# Interface determinants of a minibinder against a TetR-like protein

The target is a TetR-like C-terminal domain-containing protein from Paenibacillus.

Target sequence: MNRQTFYYHFQDIYDLLGWIYITEALGAIQNNKSYATWQQGLLIILEYVESNKALCMNTCRSLGKEHLEMFLNQVLFELLSNVINEVSDSRAISEKDKTFIVQFYSHAFAGTLLDWIEDGMKTPCEAIVNHIIRLMDGRFMDAVERFKN

Starting minibinder sequence: SEDDEPLTPEELKKVAELVATFVQLVPKEERPEMKERHLKVIRNSGRSPEMKALLAALIARGFTIAIERANQ

The two are predicted to dock like this:
């Protein structure tokens, strides 16, 4: 393996380590990314973070929250992209507008989860997910309807 | 070109030592499962066979270093 190829894919060790955890989490939610199942996908993400609690807490303490924030945003973007794509299947909405909607909610979800992590994960995963579900009731459809041409 | 040269033994050691430092962020009783999870992700990835072999070697070496540090 040559030096250029390695560093093209991994600019530092945290790119490699981040890639491993993102890949594992994406595999775990693979069958729970639909409009009907995203709630279970979200629970899987929280449970994944909780099952790696020592790593998550020590990463925030030692390296700052940026790595964990990046992990959350990437995994949530994949989850929500699949939901928004499904909801917008028969609607005239641009790819740019879909991306904006997904990015907006990904940041909101990631921020909420990051706060939960920084507070020590004291609130049960199901309670966090249930609050998000109640807030999001009908909101994916509403968002797509607002941006349709 | 110069960028086509293999990673040196020193570069490989430095990367493995950084992996070891990251591994030390978890309790040592969790590290064997963490290692197997890392190797599984690498094996199942779409990376080239050569990249998979390099990554697996770096990960395995980093865990070995972390174990040795914990026993000293």
């Amino acid at each position: 393996m040559n030096r250029q190829t390695f560093y093209y894919h991994f600019q530092d060790i945290y790119d490699l380590l981040g890639w491993i955890y993102i890949t594992e989490a994406l595999g775990a939610i693979q069958n729970n990314k639909s409009y009907a199942t995203w709630q279970q996908g979200l629970l899987i993400i929280l449970e994944y973070v909780e099952s790696n609690k020592a790593l998550c807490m020590n990463t925030c303490r030692s390296l700052g929250k940026e790595h964990l924030e990046m992990f959350l945003n990437q995994v949530l973007f994949e989850l929500l992209s699949n939901v928004i794509n499904e909801v917008s299947d028969s609607r005239a909405i641009s790819e740019k507008d879909k991306t904006f909607i997904v990015q907006f909610y990904s940041h909101a979800f990631a921020g909420t989860l990051l706060d939960w992590i920084e507070d020590g994960m004291k609130t049960p995963c199901e309670a966090i997910v249930n609050h998000i579900i109640r807030l999001m009731d009908g909101r994916f459809m509403d968002a797509v309807e607002r941006f349709k041409n | 070109s110069e960028d086509d040269e293999p990673l040196t033994p020193e570069e490989l050691k430095k990367v493995a030592e950084l992996v070891a430092t990251f591994v030390q962020l978890v309790p040592k009783e969790e590290r064997p499962e963490m290692k197997e999870r890392h190797l599984k992700v690498i094996r199942n990835s779409g990376r080239s066979p050569e990249m998979k072999a390099l990554l697996a070697a770096l990960i395995a070496r980093g865990f070995t270093i972390a174990i040795e540090r914990a026993n000293q």

All structures and binding outcomes described here are computed predictions, and none has been measured.

## Helix 2 and the N-terminal region

The R37E mutant ranks far lower than the starting design, which serves as the reference until a mutant outranks it. Arg37, in binder helix 2, forms a salt bridge with target Glu24 and hydrogen bonds with target Tyr48 and Asn52. With glutamate there, the binder cannot be placed reliably, plausibly because attraction turns into repulsion.

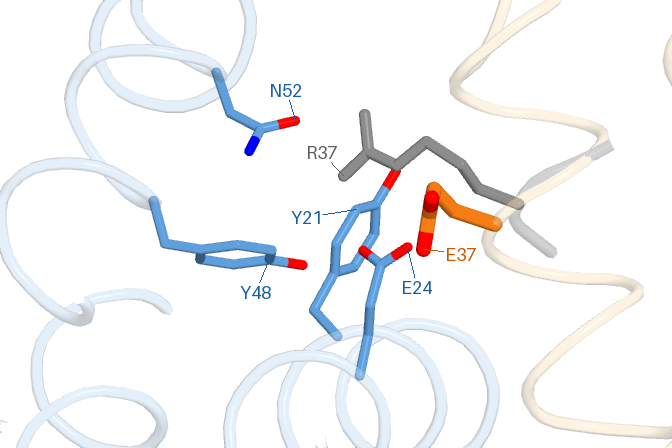
R37E overlaid on the reference pose, with the old side chain gray, the new one orange, and target Tyr21, Glu24, Tyr48 and Asn52 blue. Each close-up shows one of several predicted models, with close polar atoms joined by dashes; the text goes by what most predictions agree on, which may be fewer bonds.

With V41I, predicted affinity decreases sharply. Val41, one turn further along binder helix 2, sits against target Ile20, Thr23 and Glu24. Isoleucine adds just one carbon, yet no dependable complex emerges, suggesting a site with little spare room.

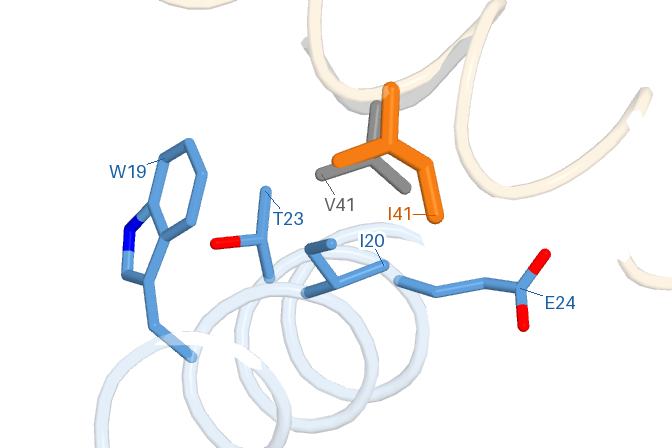
V41I beside target Trp19, Ile20, Thr23 and Glu24.

E11Q is far inferior by the score. Glu11, in binder helix 1, forms a salt bridge with target Arg3. Glutamine keeps the size but removes the charge, and the binding mode becomes uncertain, so the ion pair probably matters.

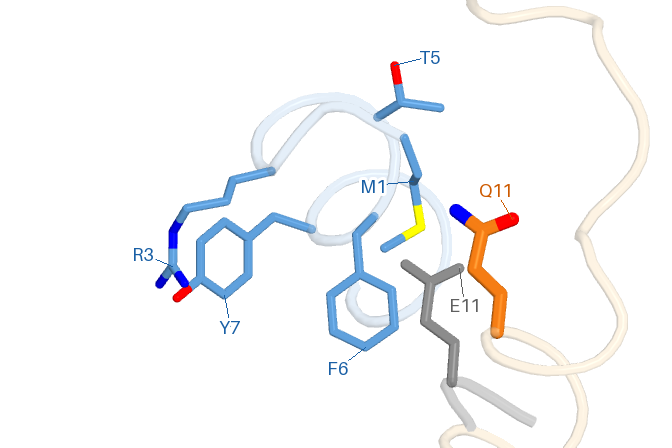
E11Q with target Arg3, Phe6 and Tyr7.

The modelled interface deteriorates severely with P6F+L7M+R47V. In the binder's N-terminal loop, Pro6 grazes the start of the target chain and Leu7 rests on target Arg3, Phe6 and Tyr7. Binder Arg47, in a later loop, engages target His9 and Trp19. The mutant has no trustworthy placement, and no single substitution can be blamed.

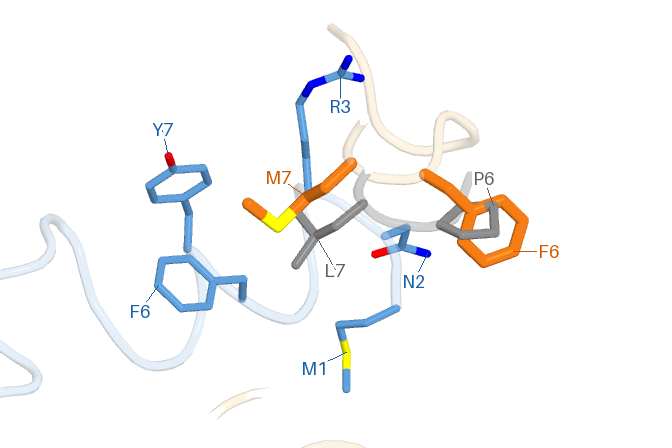
P6F+L7M near target Met1, Asn2, Arg3, Phe6 and Tyr7.

E5Y ranks far below the reference. Binder loop residue Glu5 holds target Arg3 through a salt bridge and a hydrogen bond between backbones. Tyrosine leaves the docking unresolved, perhaps because this particular reference depends on that charge pair.

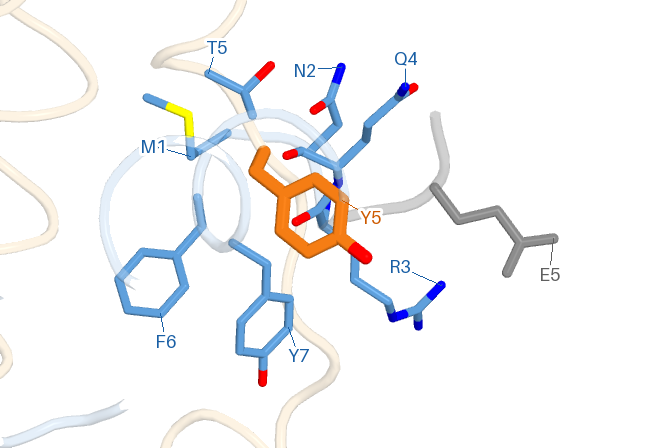
E5Y overlaid on the reference pose, beside target Met1 through Tyr7.

Predicted affinity decreases greatly for D4H+V41Y+I59F. Binder loop residue Asp4 only brushes target Asn2 and Gln4, whereas binder Val41 and Ile59 (helix 3) both meet target Ile20. No credible pose results. Crowding at position 41 would agree with V41I, but the substitutions cannot be separated.

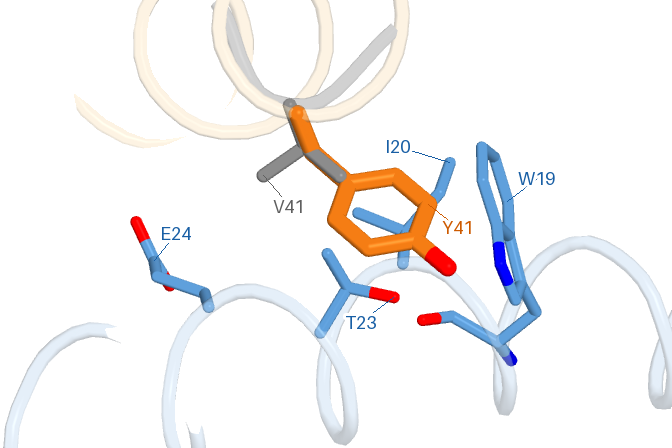
V41Y overlaid on the reference pose, with target Trp19, Ile20, Thr23 and Glu24.

## The connecting loops and outlying positions

V26F makes the modelled interface deteriorate markedly. Binder Val26, in the loop after helix 1, touches target Leu55. A phenyl ring may be too bulky here, although the mutant's position is too uncertain to establish a clash.

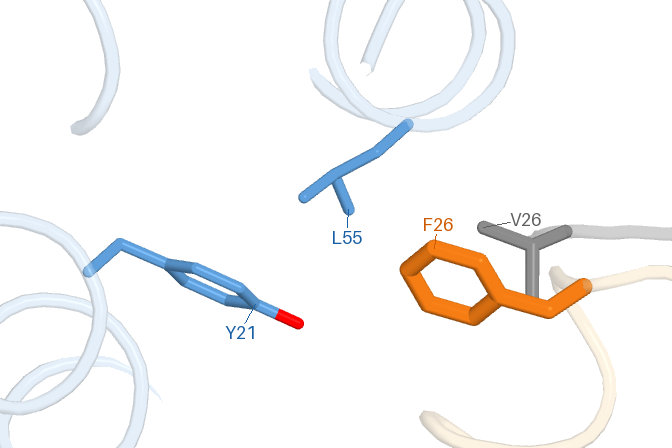
V26F with target Tyr21 and Leu55.

R47F ranks higher and becomes the reference. In the loop between binder helices 2 and 3, Arg47 hydrogen-bonds to target His9 and leans on target Trp19. Phenylalanine gives up the hydrogen bond but packs against both residues and target Phe10, an aromatic cluster that seems to suit a ring. Nearby, binder Leu55 replaces binder Leu54 against target Phe6.

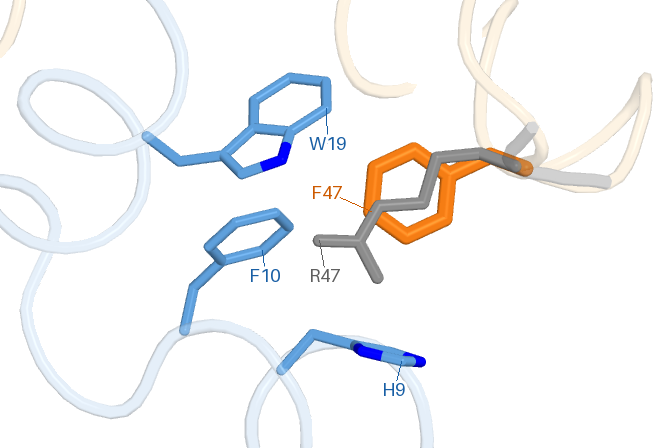
R47F among target His9, Phe10 and Trp19.

E17Q leaves predicted affinity essentially unchanged, so the reference stands. Neither glutamate nor glutamine at this position in binder helix 1 makes a lasting contact with the target.

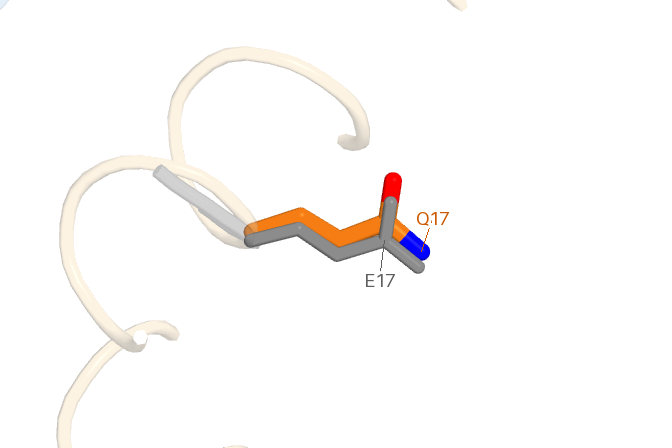
E17Q, with no target residue near enough to draw.

By the score, F47G is far inferior. Glycine removes the binder's ring from target His9, Phe10 and Trp19, and distant binder Asp4 loses its contacts with target Asn2 and Gln4. This supports a role for aromatic packing, though extra loop flexibility may also contribute.

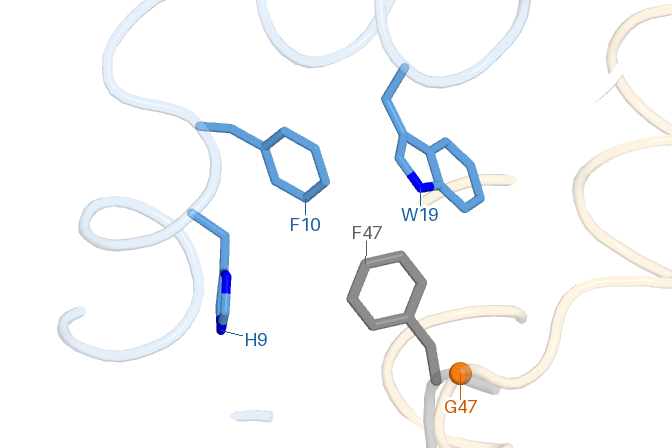
F47G beside target His9, Phe10 and Trp19.

The E2K mutant ranks about level with the reference and is not retained. Binder position 2, in the N-terminal loop, engages the target with neither side chain, which probably explains why charge reversal is tolerated.

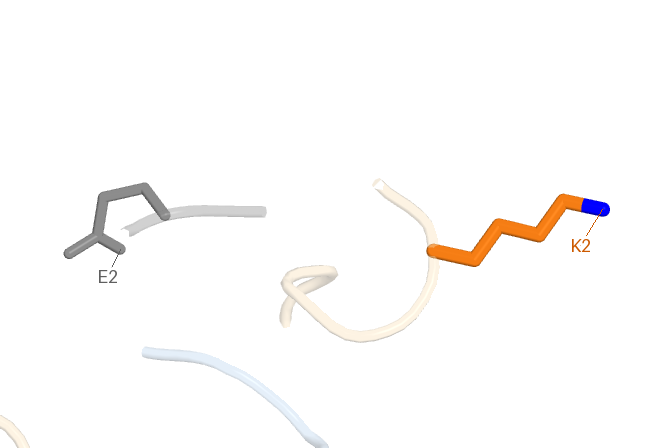
E2K, with the old binder overlaid on the new pose and no target residue in range.

## The helical contact surface

Predicted affinity increases with Q24K, which is carried forward alongside R47F. Neither residue at this helix 1 position contacts the target consistently, so there is no direct explanation. Elsewhere, binder Leu25 shifts from target Leu55 to target Leu63, while binder Met34 and Leu54 reach target Tyr21 and Phe6, respectively.

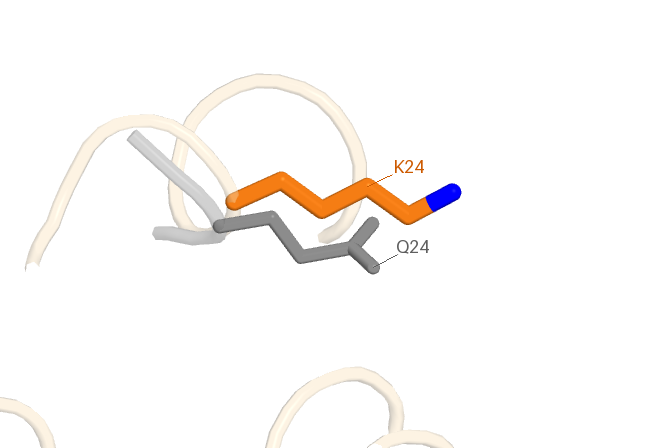
Q24K, with no target residue close enough to show.

T8N+E50K+L55I is comparable by the score and is set aside. Binder loop position 8 loses a faint contact with target Arg3, and position 50 in helix 3 still only skims target Met1. At binder position 55, isoleucine keeps target Leu16 but loses target Phe6 and Phe10. A new contact between binder Val15 and target Ile13 may compensate.

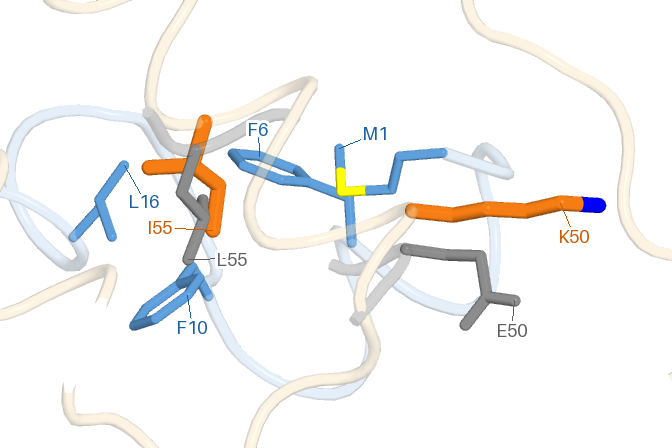
E50K+L55I with target Met1, Phe6, Phe10 and Leu16.

With L18G+I42R+F47M, the modelled interface deteriorates drastically. The binder loses the helix 1 leucine covering target Ile13, acquires a helix 2 charge near target Trp19 and Ile20, and surrenders its ring at position 47. Any of these could disrupt hydrophobic packing, and no reliable structure is available to distinguish them.

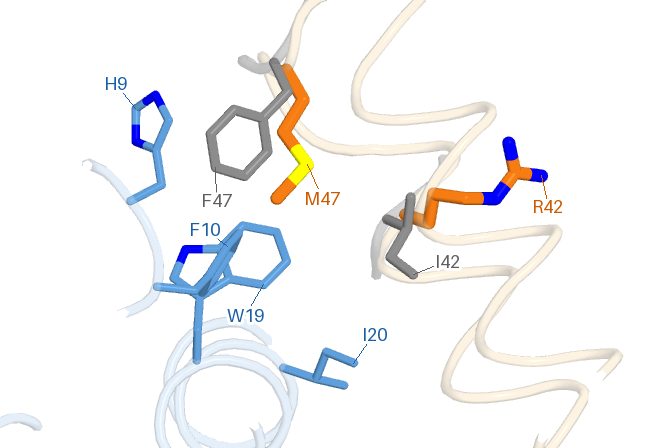
I42R+F47M with target His9, Phe10, Trp19 and Ile20.

P6E+L25S+G62A ranks lower. Binder position 6 loses its backbone hydrogen bond to target Arg3. Binder Leu25 packs against target Asn58 and Leu63 and hydrogen-bonds to the former through its backbone, whereas serine meets only target Ala54. Position 62 in binder helix 3 stays unengaged. Either loss could explain the decline, but neither is isolated.

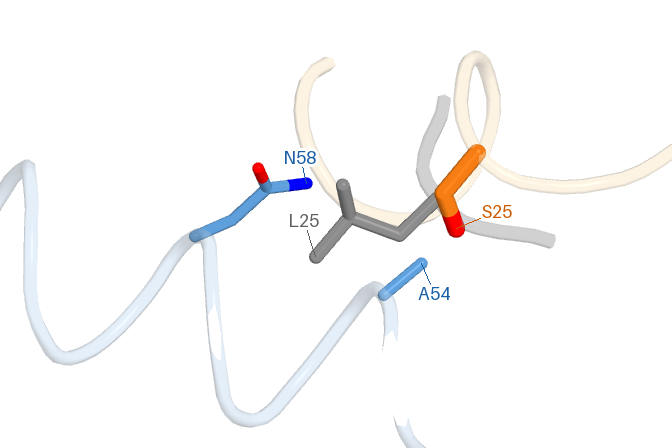
L25S near target Ala54 and Asn58, with the old binder overlaid on the new pose.

## Helix 1 and its preceding loop

E17Q, now made in the reference carrying Q24K, ranks higher and is kept. Binder position 17 still has no stable partner, so its own contacts do not explain the result. Binder Val15 and Leu18 gain target Ile13 and Tyr14, respectively, and binder Leu25 returns from target Leu63 to target Leu55, suggesting that helix 1 settles differently in this background.

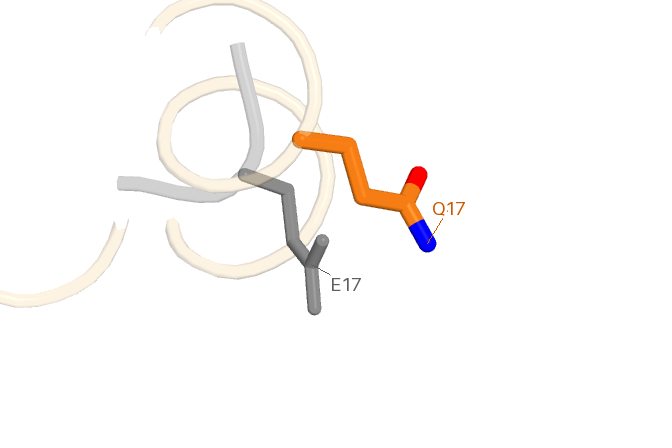
E17Q, without any target residue in drawing range.

The modelled interface improves with E5Y+K14I+A16D, which becomes the reference. Binder position 5 trades a backbone hydrogen bond with target Arg3 for packing against it. In helix 1, Ile14 reaches target Phe6 and Tyr7 where lysine has no steady partner, while position 16 remains unengaged. Binder Glu10, Gln17 and Leu18 also gain target Tyr7, Ile13 and Leu17, respectively.

The contrast with E5Y alone may arise because Glu5 already lacks its salt bridge in the preceding reference, or because the new hydrophobic packing offsets a cost. No substitution can be credited individually.

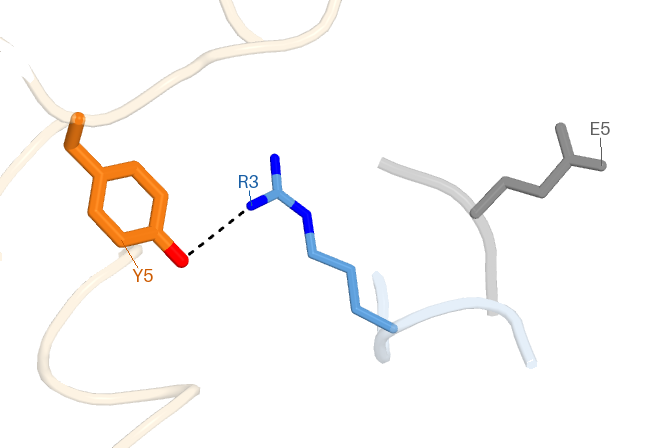
E5Y beside target Arg3, with the old binder overlaid on the new pose.

Predicted affinity decreases with L25G. At the end of binder helix 1, leucine lies against target Leu55 and Asn58, whereas glycine offers only a backbone hydrogen bond to target Leu55. Binder Lys24 takes over the contacts with target Asn58, but apparently cannot make up for the missing hydrophobic side chain.

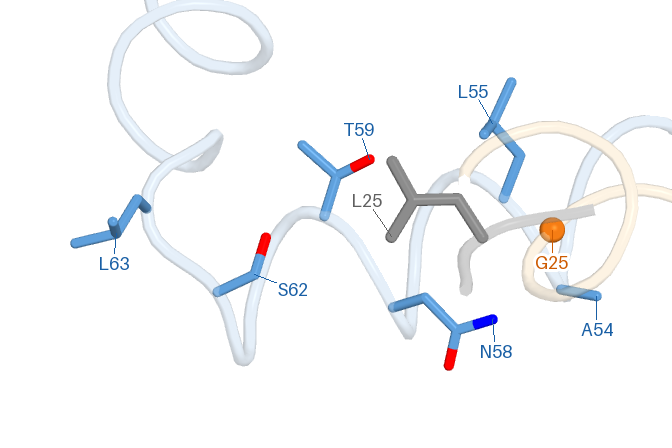
L25G with target Ala54, Leu55, Asn58, Thr59, Ser62 and Leu63.

## The interface as a whole

The best design is E5Y+K14I+A16D+E17Q+Q24K+R47F. It ranks far higher than the starting design, and its interface is predicted with confidence.

Final sequence: SEDDYPLTPEELKIVDQLVATFVKLVPKEERPEMKERHLKVIRNSGFSPEMKALLAALIARGFTIAIERANQ

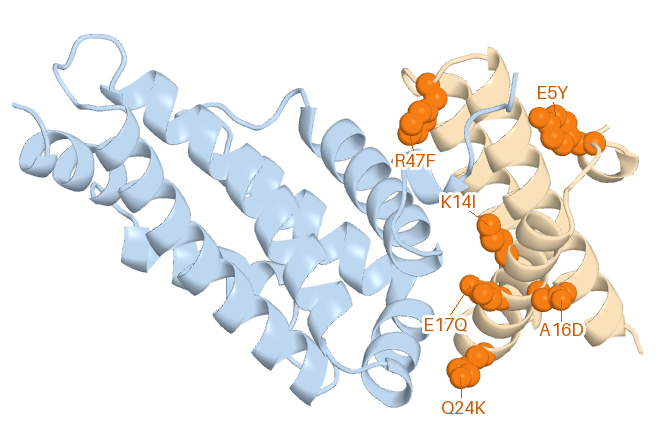
The final complex, with the target pale blue, the binder pale orange and the side chains that differ from the start as orange spheres.

The predictions favor a hydrophobic binder face supported by charge pairs. Binder Arg37 supplies a positive charge for target Glu24, and binder Glu11 a negative one for target Arg3. An aromatic ring at binder position 47 suits target His9, Phe10 and Trp19. Leucine at binder position 25 covers target Leu55 and Asn58, and compact valines are preferred at binder positions 26 and 41. Aliphatic side chains at binder positions 14 and 18 also appear useful, facing target Phe6 and Tyr7 and target Ile13 and Leu17, respectively, though that evidence comes from combined substitutions.

The predictions disfavor breaking either charge pair, enlarging either valine, or truncating binder positions 25 and 47. The effects of E5Y and E17Q appear to depend on the surrounding sequence, so such substitutions are best reassessed in each new background.